Substitutions in a minibinder against Marinicella 7,8-dihydroneopterin aldolase

The surface covered by the binder on 7,8-dihydroneopterin aldolase from Marinicella consisted mainly of one face of a helix, the end of a neighbouring helix and the loop after it. It mixed nonpolar side chains with histidines and charged residues.

Target sequence: MDAITIENFRADTTIGVHDWEQQQKQPIIVNLRLECDCQEAADSDNIADALDYFTLTEHLKAFLAHNKCALIEYLAQQLIDEIFKVFPKVMAIDLHLQKPEAINNALVGVKLHRQR

Starting binder sequence: SEEAALVERVAELDEDVAEAEAIIEAAGGGATEDQREDLRGLRFMRRVNRNQLRRVRRRLRNQ

In silico complex, binder last:
């Protein structure tokens, strides 16, 4: 299946189980592989036929800015649900969400795969 | 359905936008930059979802 990739997407969100984490935003890193049929765009060179990854990334930035939750597994699922709801061309998603400030000397993250 | 999900999402965003607008109105010119940014982000998300809902409805009419 053809796919659009968005790598090292950085955004700030409210995430974590501790009270101090819920009182501030922290950075996360998201990598996305968005399965969608690219044939029409490849044939036409018309931006209207493509997945609008600029709007998608701006939308996710706003979504994350208003997010408050505890678990990276939950946030990752919420991001996937939002993409499926808003961007109907996307048929399957590989998502890798990292919380770089969670642990000294490690990048903690979650990887999810979902299809429609 | 795809349409039903977008209708619900737009309704949620309408409520969120109204709440953010009320906060700024109540501040009477004293709204913080965070509050203004919050409203801008919510309006952006609402615009995206409204546009997508229109596209879905157009596609269904043309089937």

All structures and outcomes here were computed, and none was confirmed by experiment. The starting binder, a helical protein of 63 residues, could not be placed reliably on the target. A script chose the substitutions, and each design was made from and compared with the template, meaning the best design up to that point.

Asp38Ser, in the binder's second helix, left predicted binding essentially unchanged. The substitution removed a negative charge and kept a small polar side chain. Neither version had a dependable pose from which to read contacts, and the starting sequence remained the template.

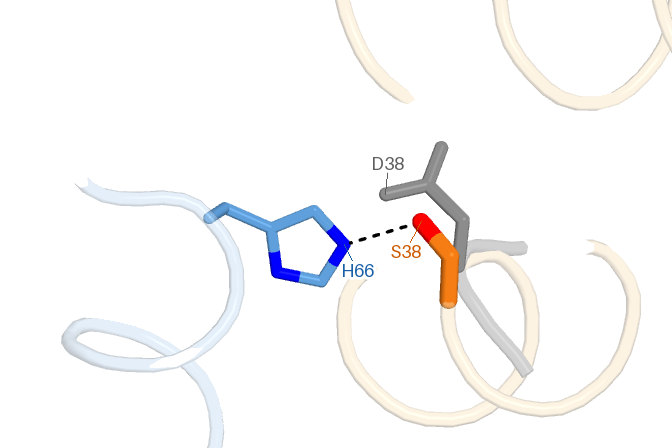
Asp38Ser beside target His66, with the old side chain in gray, the new one in orange and the target in blue. In every panel, a dashed line is a polar contact in that particular model; a bond that most other predictions lack is treated as absent in the text.

With Val48Ser, also in the second helix, predicted binding was reduced. Exchanging valine for serine may have removed useful nonpolar surface, but the binder's position was uncertain both before and after, so no contact could be held responsible.

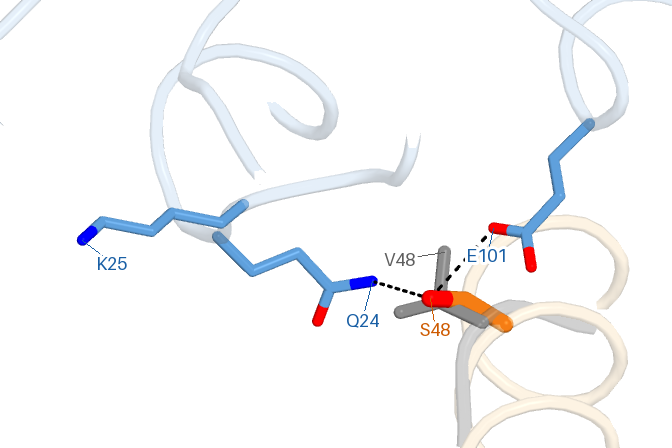
Val48Ser with target Gln24, Lys25 and Glu101, the old binder superposed on the new pose.

Gly41Trp/Met45Arg reduced predicted binding. The pair put a bulky aromatic ring and a positive charge one turn apart on the second helix. The complex remained poorly defined, and the effects of the two substitutions could not be separated.

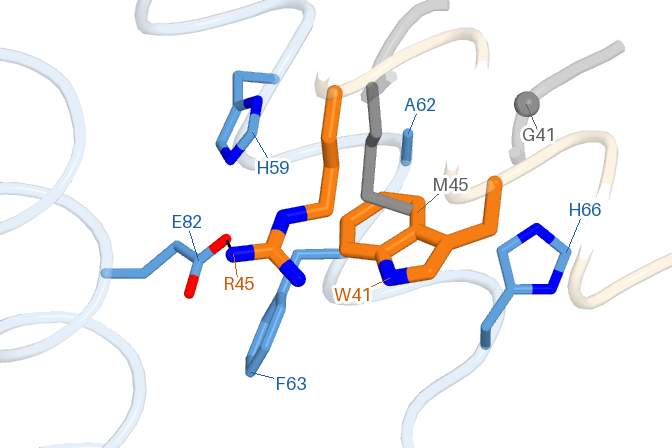
Gly41Trp/Met45Arg with target His59, Ala62, Phe63, His66 and Glu82.

Arg9Gly/Asp14Asn, in the first helix, greatly improved predicted binding. The binder now took a defined position, in which its Gly9 grazed target Lys85 and its Asn14 made no consistent contact with the target. Removing a long, positive arginine from beside a lysine could have relieved crowding or charge repulsion, although neither substitution was tested alone. Both were carried forward in the new template.

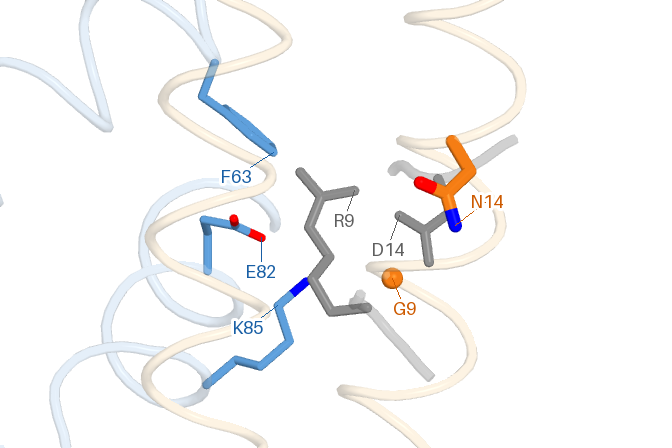
Arg9Gly/Asp14Asn with target Phe63, Glu82 and Lys85.

For Leu42Gln, in the second helix, predicted binding was sharply reduced. Binder Leu42 had rested against target His66, and with glutamine the binder no longer docked reliably. A histidine ring offers a flat face for a hydrocarbon side chain to lie on, and a polar amide was probably a poor substitute there.

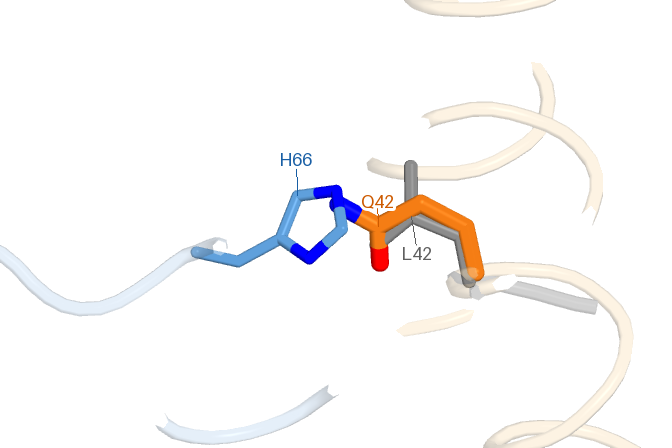
Leu42Gln near target His66, superposed on the template pose.

Leu42Arg, at the same position, strongly reduced predicted binding. The packing of leucine against target His66 again gave way to an uncertain pose. Arginine and glutamine are both longer, more flexible and more polar than leucine, so either shape or polarity could have accounted for the losses.

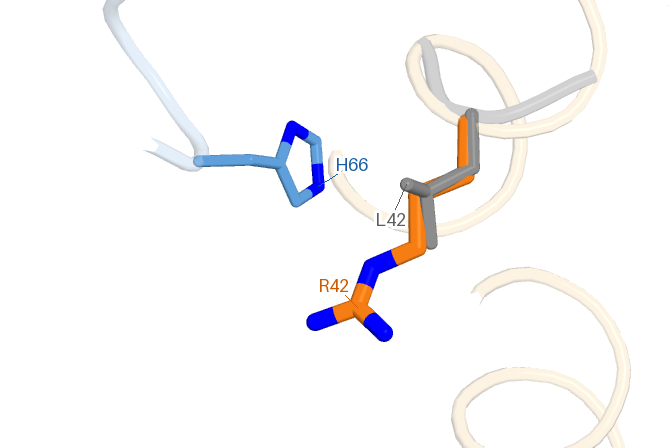
Leu42Arg near target His66, superposed on the template pose.

Val17Ile, in the first helix, improved predicted binding by a large margin. Neither valine nor isoleucine contacted the target consistently, but the interface shifted elsewhere. Binder Glu2 came to lie against target Pro88, and binder Val48 gained packing with target Thr55 while losing it with Val86. A backbone hydrogen bond between binder Asp38 and target His66 disappeared, as did a hydrogen bond between binder Asn49 and target Lys85. The larger side chain may have adjusted how the binder's helices fitted together, and thereby how they met the target. This design became the template.

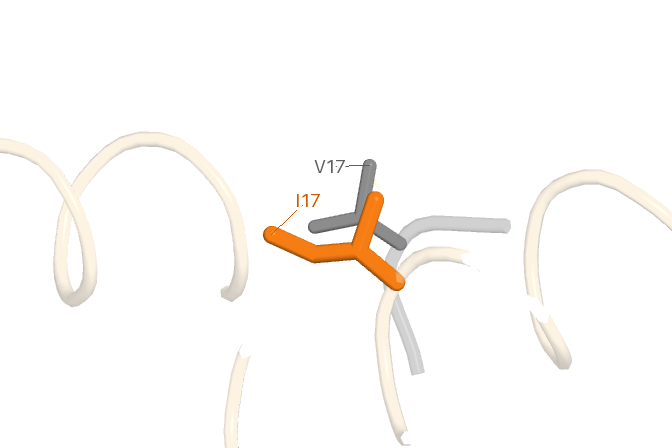
Val17Ile, with no target residue near enough to be drawn.

With Asp16Gln, one residue earlier in the first helix, predicted binding was greatly reduced. Aspartate had only brushed target His66, and glutamine had no persistent partner on the target. Meanwhile, binder Asp38 regained its backbone hydrogen bond with His66 and also packed against it. The contacts did not readily explain the loss, though they showed that an added hydrogen bond need not mean a better design.

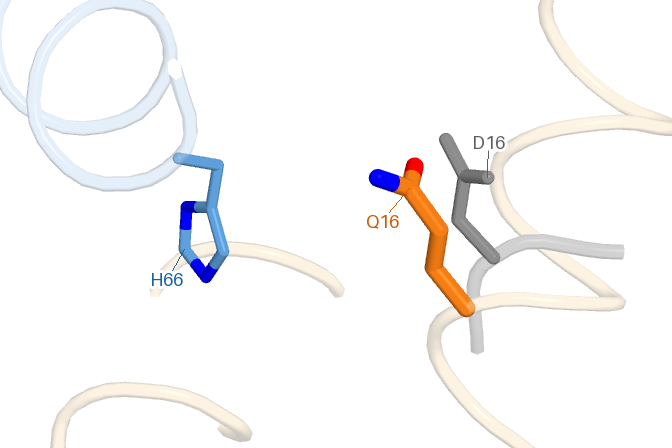
Asp16Gln with target His66.

Leu6Ile, near the start of the first helix, reduced predicted binding. Leucine had packed against target Lys85, whereas isoleucine scarcely reached it. The two side chains have the same atoms, but isoleucine branches closer to the backbone, which probably left less of its bulk within reach of the target.

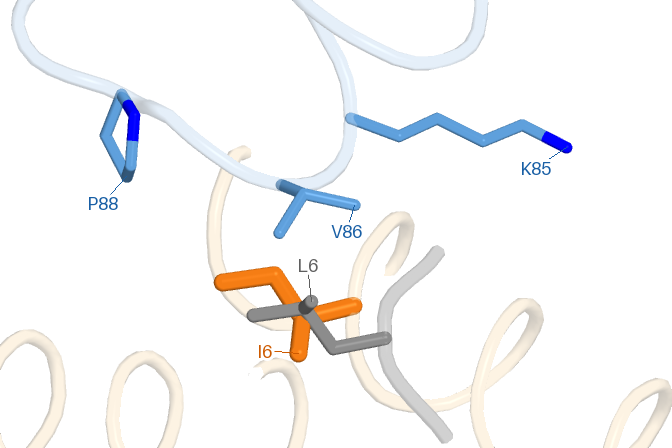
Leu6Ile with target Lys85, Val86 and Pro88.

Val48Ile, in the second helix, gave reduced predicted binding. Both side chains lay against target Thr55 and His59, so the contacts offered no clear reason. The extra carbon found no new partner and may have fitted less comfortably in a space that valine already filled.

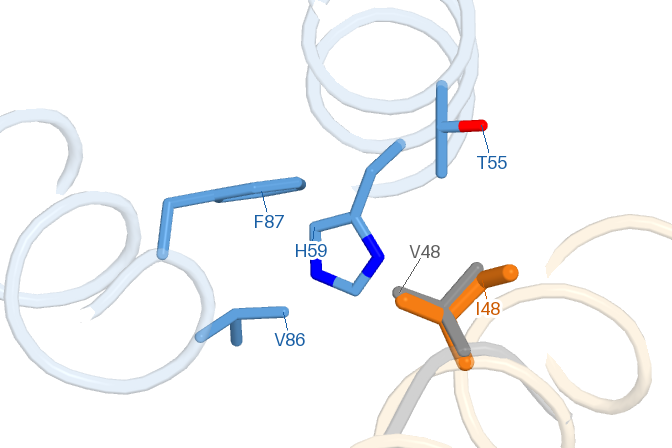
Val48Ile with target Thr55, His59, Val86 and Phe87.

For Asn49Thr, at the next position along that helix, predicted binding was improved. Asparagine had made glancing contact with target His59, Lys85 and Val86, and threonine kept only the light touches on His59 and Val86. Elsewhere, binder Leu6 gained packing against target Val86, and binder Glu12 formed a salt bridge with target Lys85. The shorter side chain may have left the lysine free to pair with the glutamate. Thr49 joined Gly9, Asn14 and Ile17 in the template.

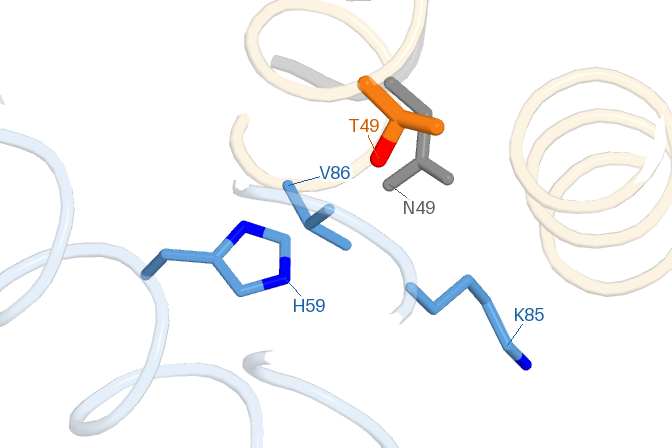
Asn49Thr with target His59, Lys85 and Val86.

Asp38Tyr, in the second helix, greatly reduced predicted binding. In this template, binder Asp38 formed a hydrogen bond with target His66, and with tyrosine no trustworthy pose emerged. A short carboxylate is a good hydrogen bond acceptor for histidine, and a large, neutral ring probably could not reproduce that arrangement.

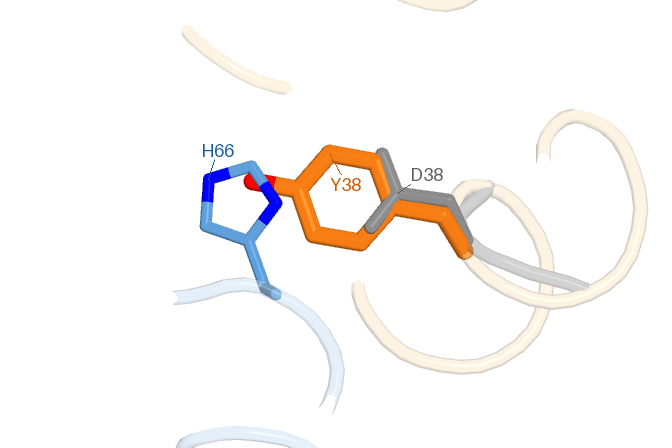
Asp38Tyr near target His66, superposed on the template pose.

With Leu6Tyr/Leu42Ile, one substitution in each helix, predicted binding was severely reduced. Binder Leu6 had sat against target Val86 and binder Leu42 against target His66, and after the change the binder's placement was uncertain. The bulk of tyrosine, the altered branching of isoleucine or both could have spoiled the fit.

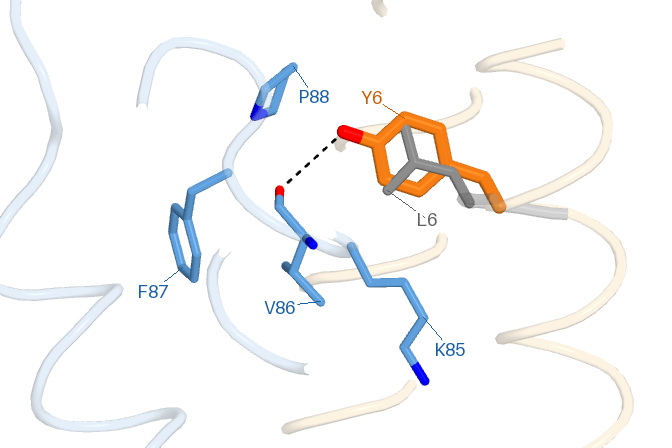
Leu6Tyr with target Lys85, Val86, Phe87 and Pro88.

Leu6Pro reduced predicted binding. Where leucine had packed against target Val86, proline only skimmed Lys85. Binder Ala5 moved against that lysine, and binder Glu2 lost its contact with target Pro88. Proline is shorter than leucine and lacks the backbone hydrogen needed for helical hydrogen bonding, so it may have both weakened the packing and distorted the start of the first helix.

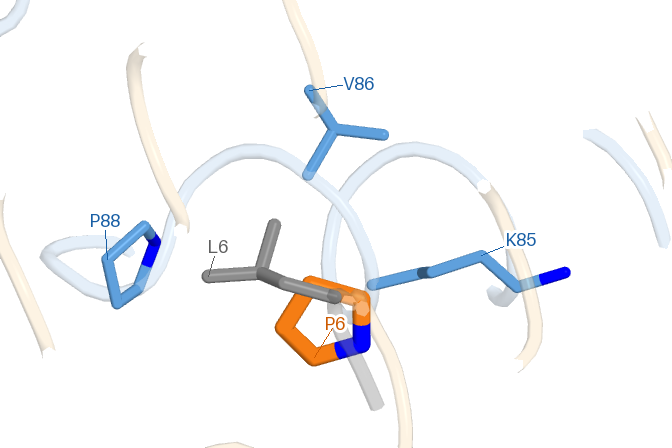
Leu6Pro with target Lys85, Val86 and Pro88.

Met45Leu/Val48Ile, in the second helix, produced a large reduction in predicted binding. Binder Met45 had stretched across target His59, Ala62 and Phe63, while binder Val48 met Thr55 and His59. The new design had no well-defined position. Val48Ile alone had caused a smaller loss, which suggested that branched leucine could not follow the surface as flexible methionine did. That comparison involved a different template, however, so the share due to Met45Leu remained uncertain.

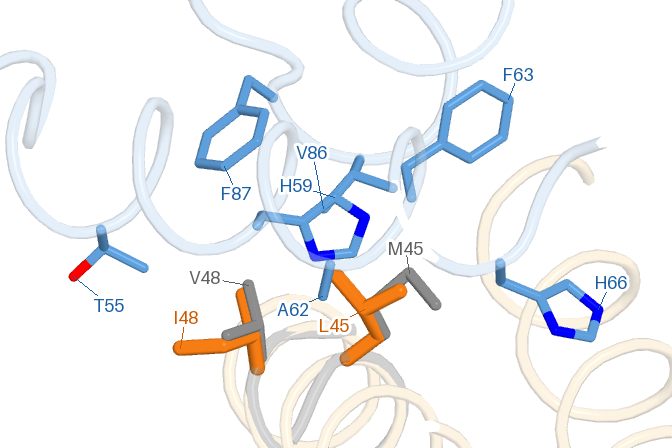
Met45Leu/Val48Ile with target Thr55, His59, Ala62, Phe63, His66, Val86 and Phe87, superposed on the template pose.

For Leu42Met, predicted binding was greatly reduced. Leucine's contact with target His66 was replaced by an unresolved interface. Because methionine is also nonpolar, polarity alone could not explain the results at this position. Taken together with glutamine and arginine, it pointed to a need for leucine's particular shape.

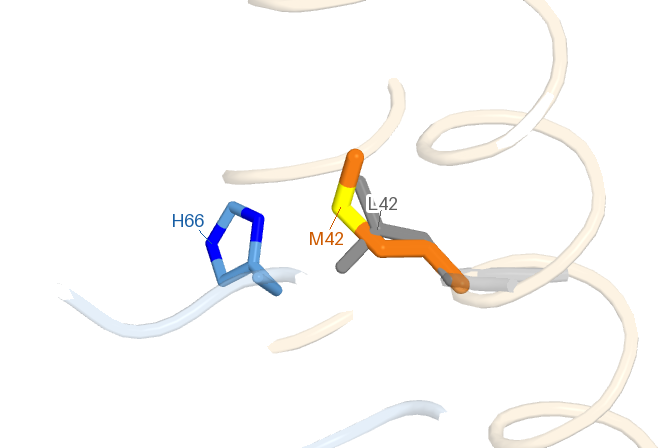
Leu42Met near target His66, superposed on the template pose.

Asp38His strongly reduced predicted binding. Aspartate had been hydrogen bonded to target His66, and the histidine design could not be positioned with confidence. Histidine can form hydrogen bonds too, so this result and the one for tyrosine suggested that aspartate's small size or negative charge mattered in this pose.

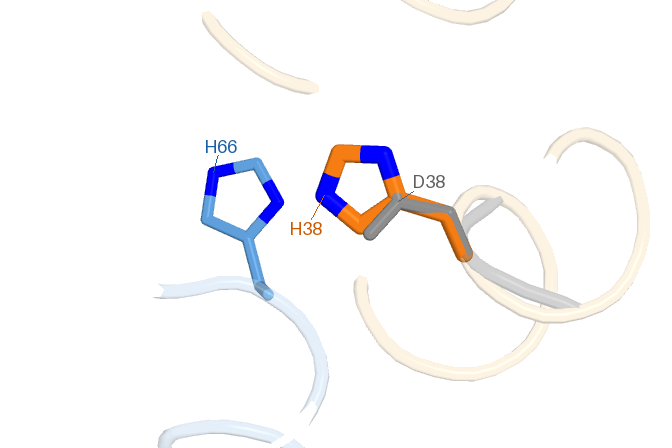
Asp38His near target His66, superposed on the template pose.

With Leu6Ile/Gln52Met, predicted binding was sharply reduced. Binder Leu6 in the first helix and Gln52 in the second had both leaned on target Val86, and changing them together left no reliable pose. Leu6Ile had already been unfavourable on an earlier template, but the contribution of Gln52Met was not isolated.

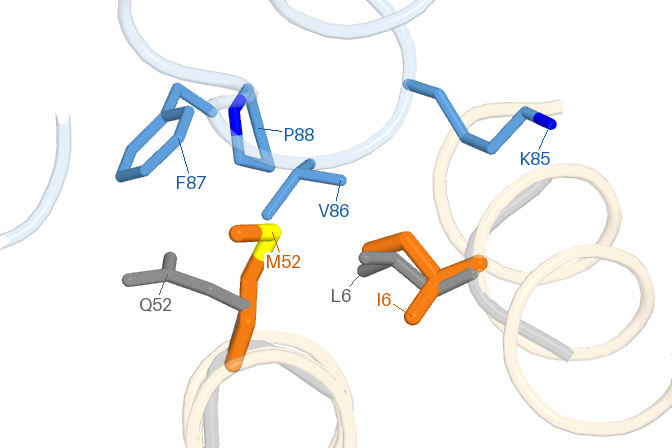
Leu6Ile/Gln52Met with target Lys85, Val86, Phe87 and Pro88, superposed on the template pose.

Gly9Asp/Asp38Ser reduced predicted binding by a wide margin. Binder Gly9 had lightly touched target Lys85 and binder Asp38 had hydrogen bonded to target His66, whereas the new design docked ambiguously. Aspartate at position 9 might have crowded the lysine despite their opposite charges, or serine might have fallen short of the histidine. Asp38Ser had been neutral in the starting binder, but that binder had no defined interface to lose, so either substitution could have been responsible here.

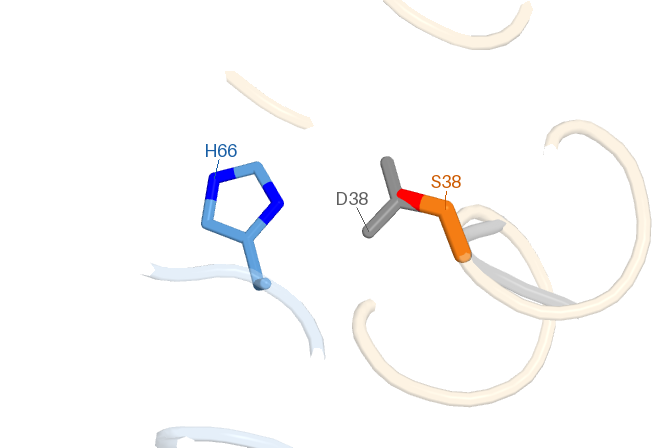
Asp38Ser near target His66, superposed on the template pose.

The best design overall was Arg9Gly/Asp14Asn/Val17Ile/Asn49Thr. Its predicted binding was greatly improved over the start, and its interface was modelled with confidence.

Final binder sequence: SEEAALVEGVAELNEDIAEAEAIIEAAGGGATEDQREDLRGLRFMRRVTRNQLRRVRRRLRNQ

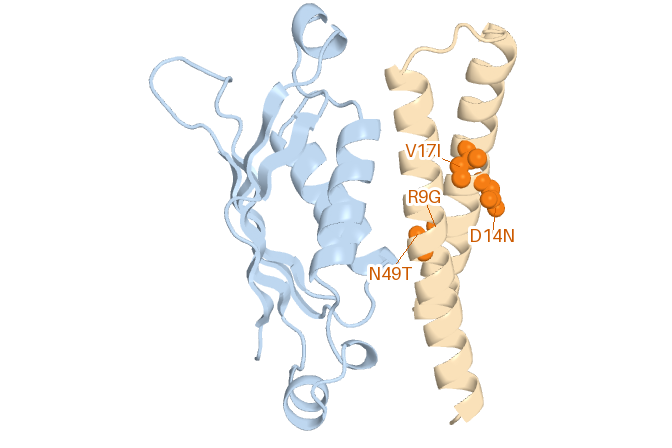
The whole final complex, with the target in pale blue, the binder in pale orange and the side chains that differ from the start as orange spheres.

On this target, the predictions favoured a binder whose second helix laid a nonpolar strip along the target helix. Binder Leu42 met target His66, Phe44 met Glu58 and His59, Met45 covered His59, Ala62 and Phe63, and Val48 met Thr55 and His59. Beside this strip, binder Leu6 and Gln52 packed against target Val86, and binder Glu2 against target Pro88. Acidic binder residues supplied the polar links, Asp38 through a hydrogen bond to target His66 and Glu12 through a salt bridge to target Lys85. Glu2, Glu12 and Phe44 were never varied, and Met45 and Gln52 changed only in pairs, so their roles rested mainly on modelled contacts.

Side chain shape appeared to matter as well as hydrophobicity. Among the residues tried, the predictions preferred leucine at binder positions 6 and 42, valine at 48 and aspartate at 16 and 38. They disfavoured isoleucine or proline at 6, long flexible side chains at 42, rings at 38, and both serine and isoleucine at 48. The gains all came from the margins of the interface or outside it: glycine at 9 together with asparagine at 14, isoleucine at 17 and threonine at 49. The predictions thus favoured keeping the main contact residues intact, leaving room around target Lys85, and adjusting the nearby positions that seemed to govern how the binder was seated.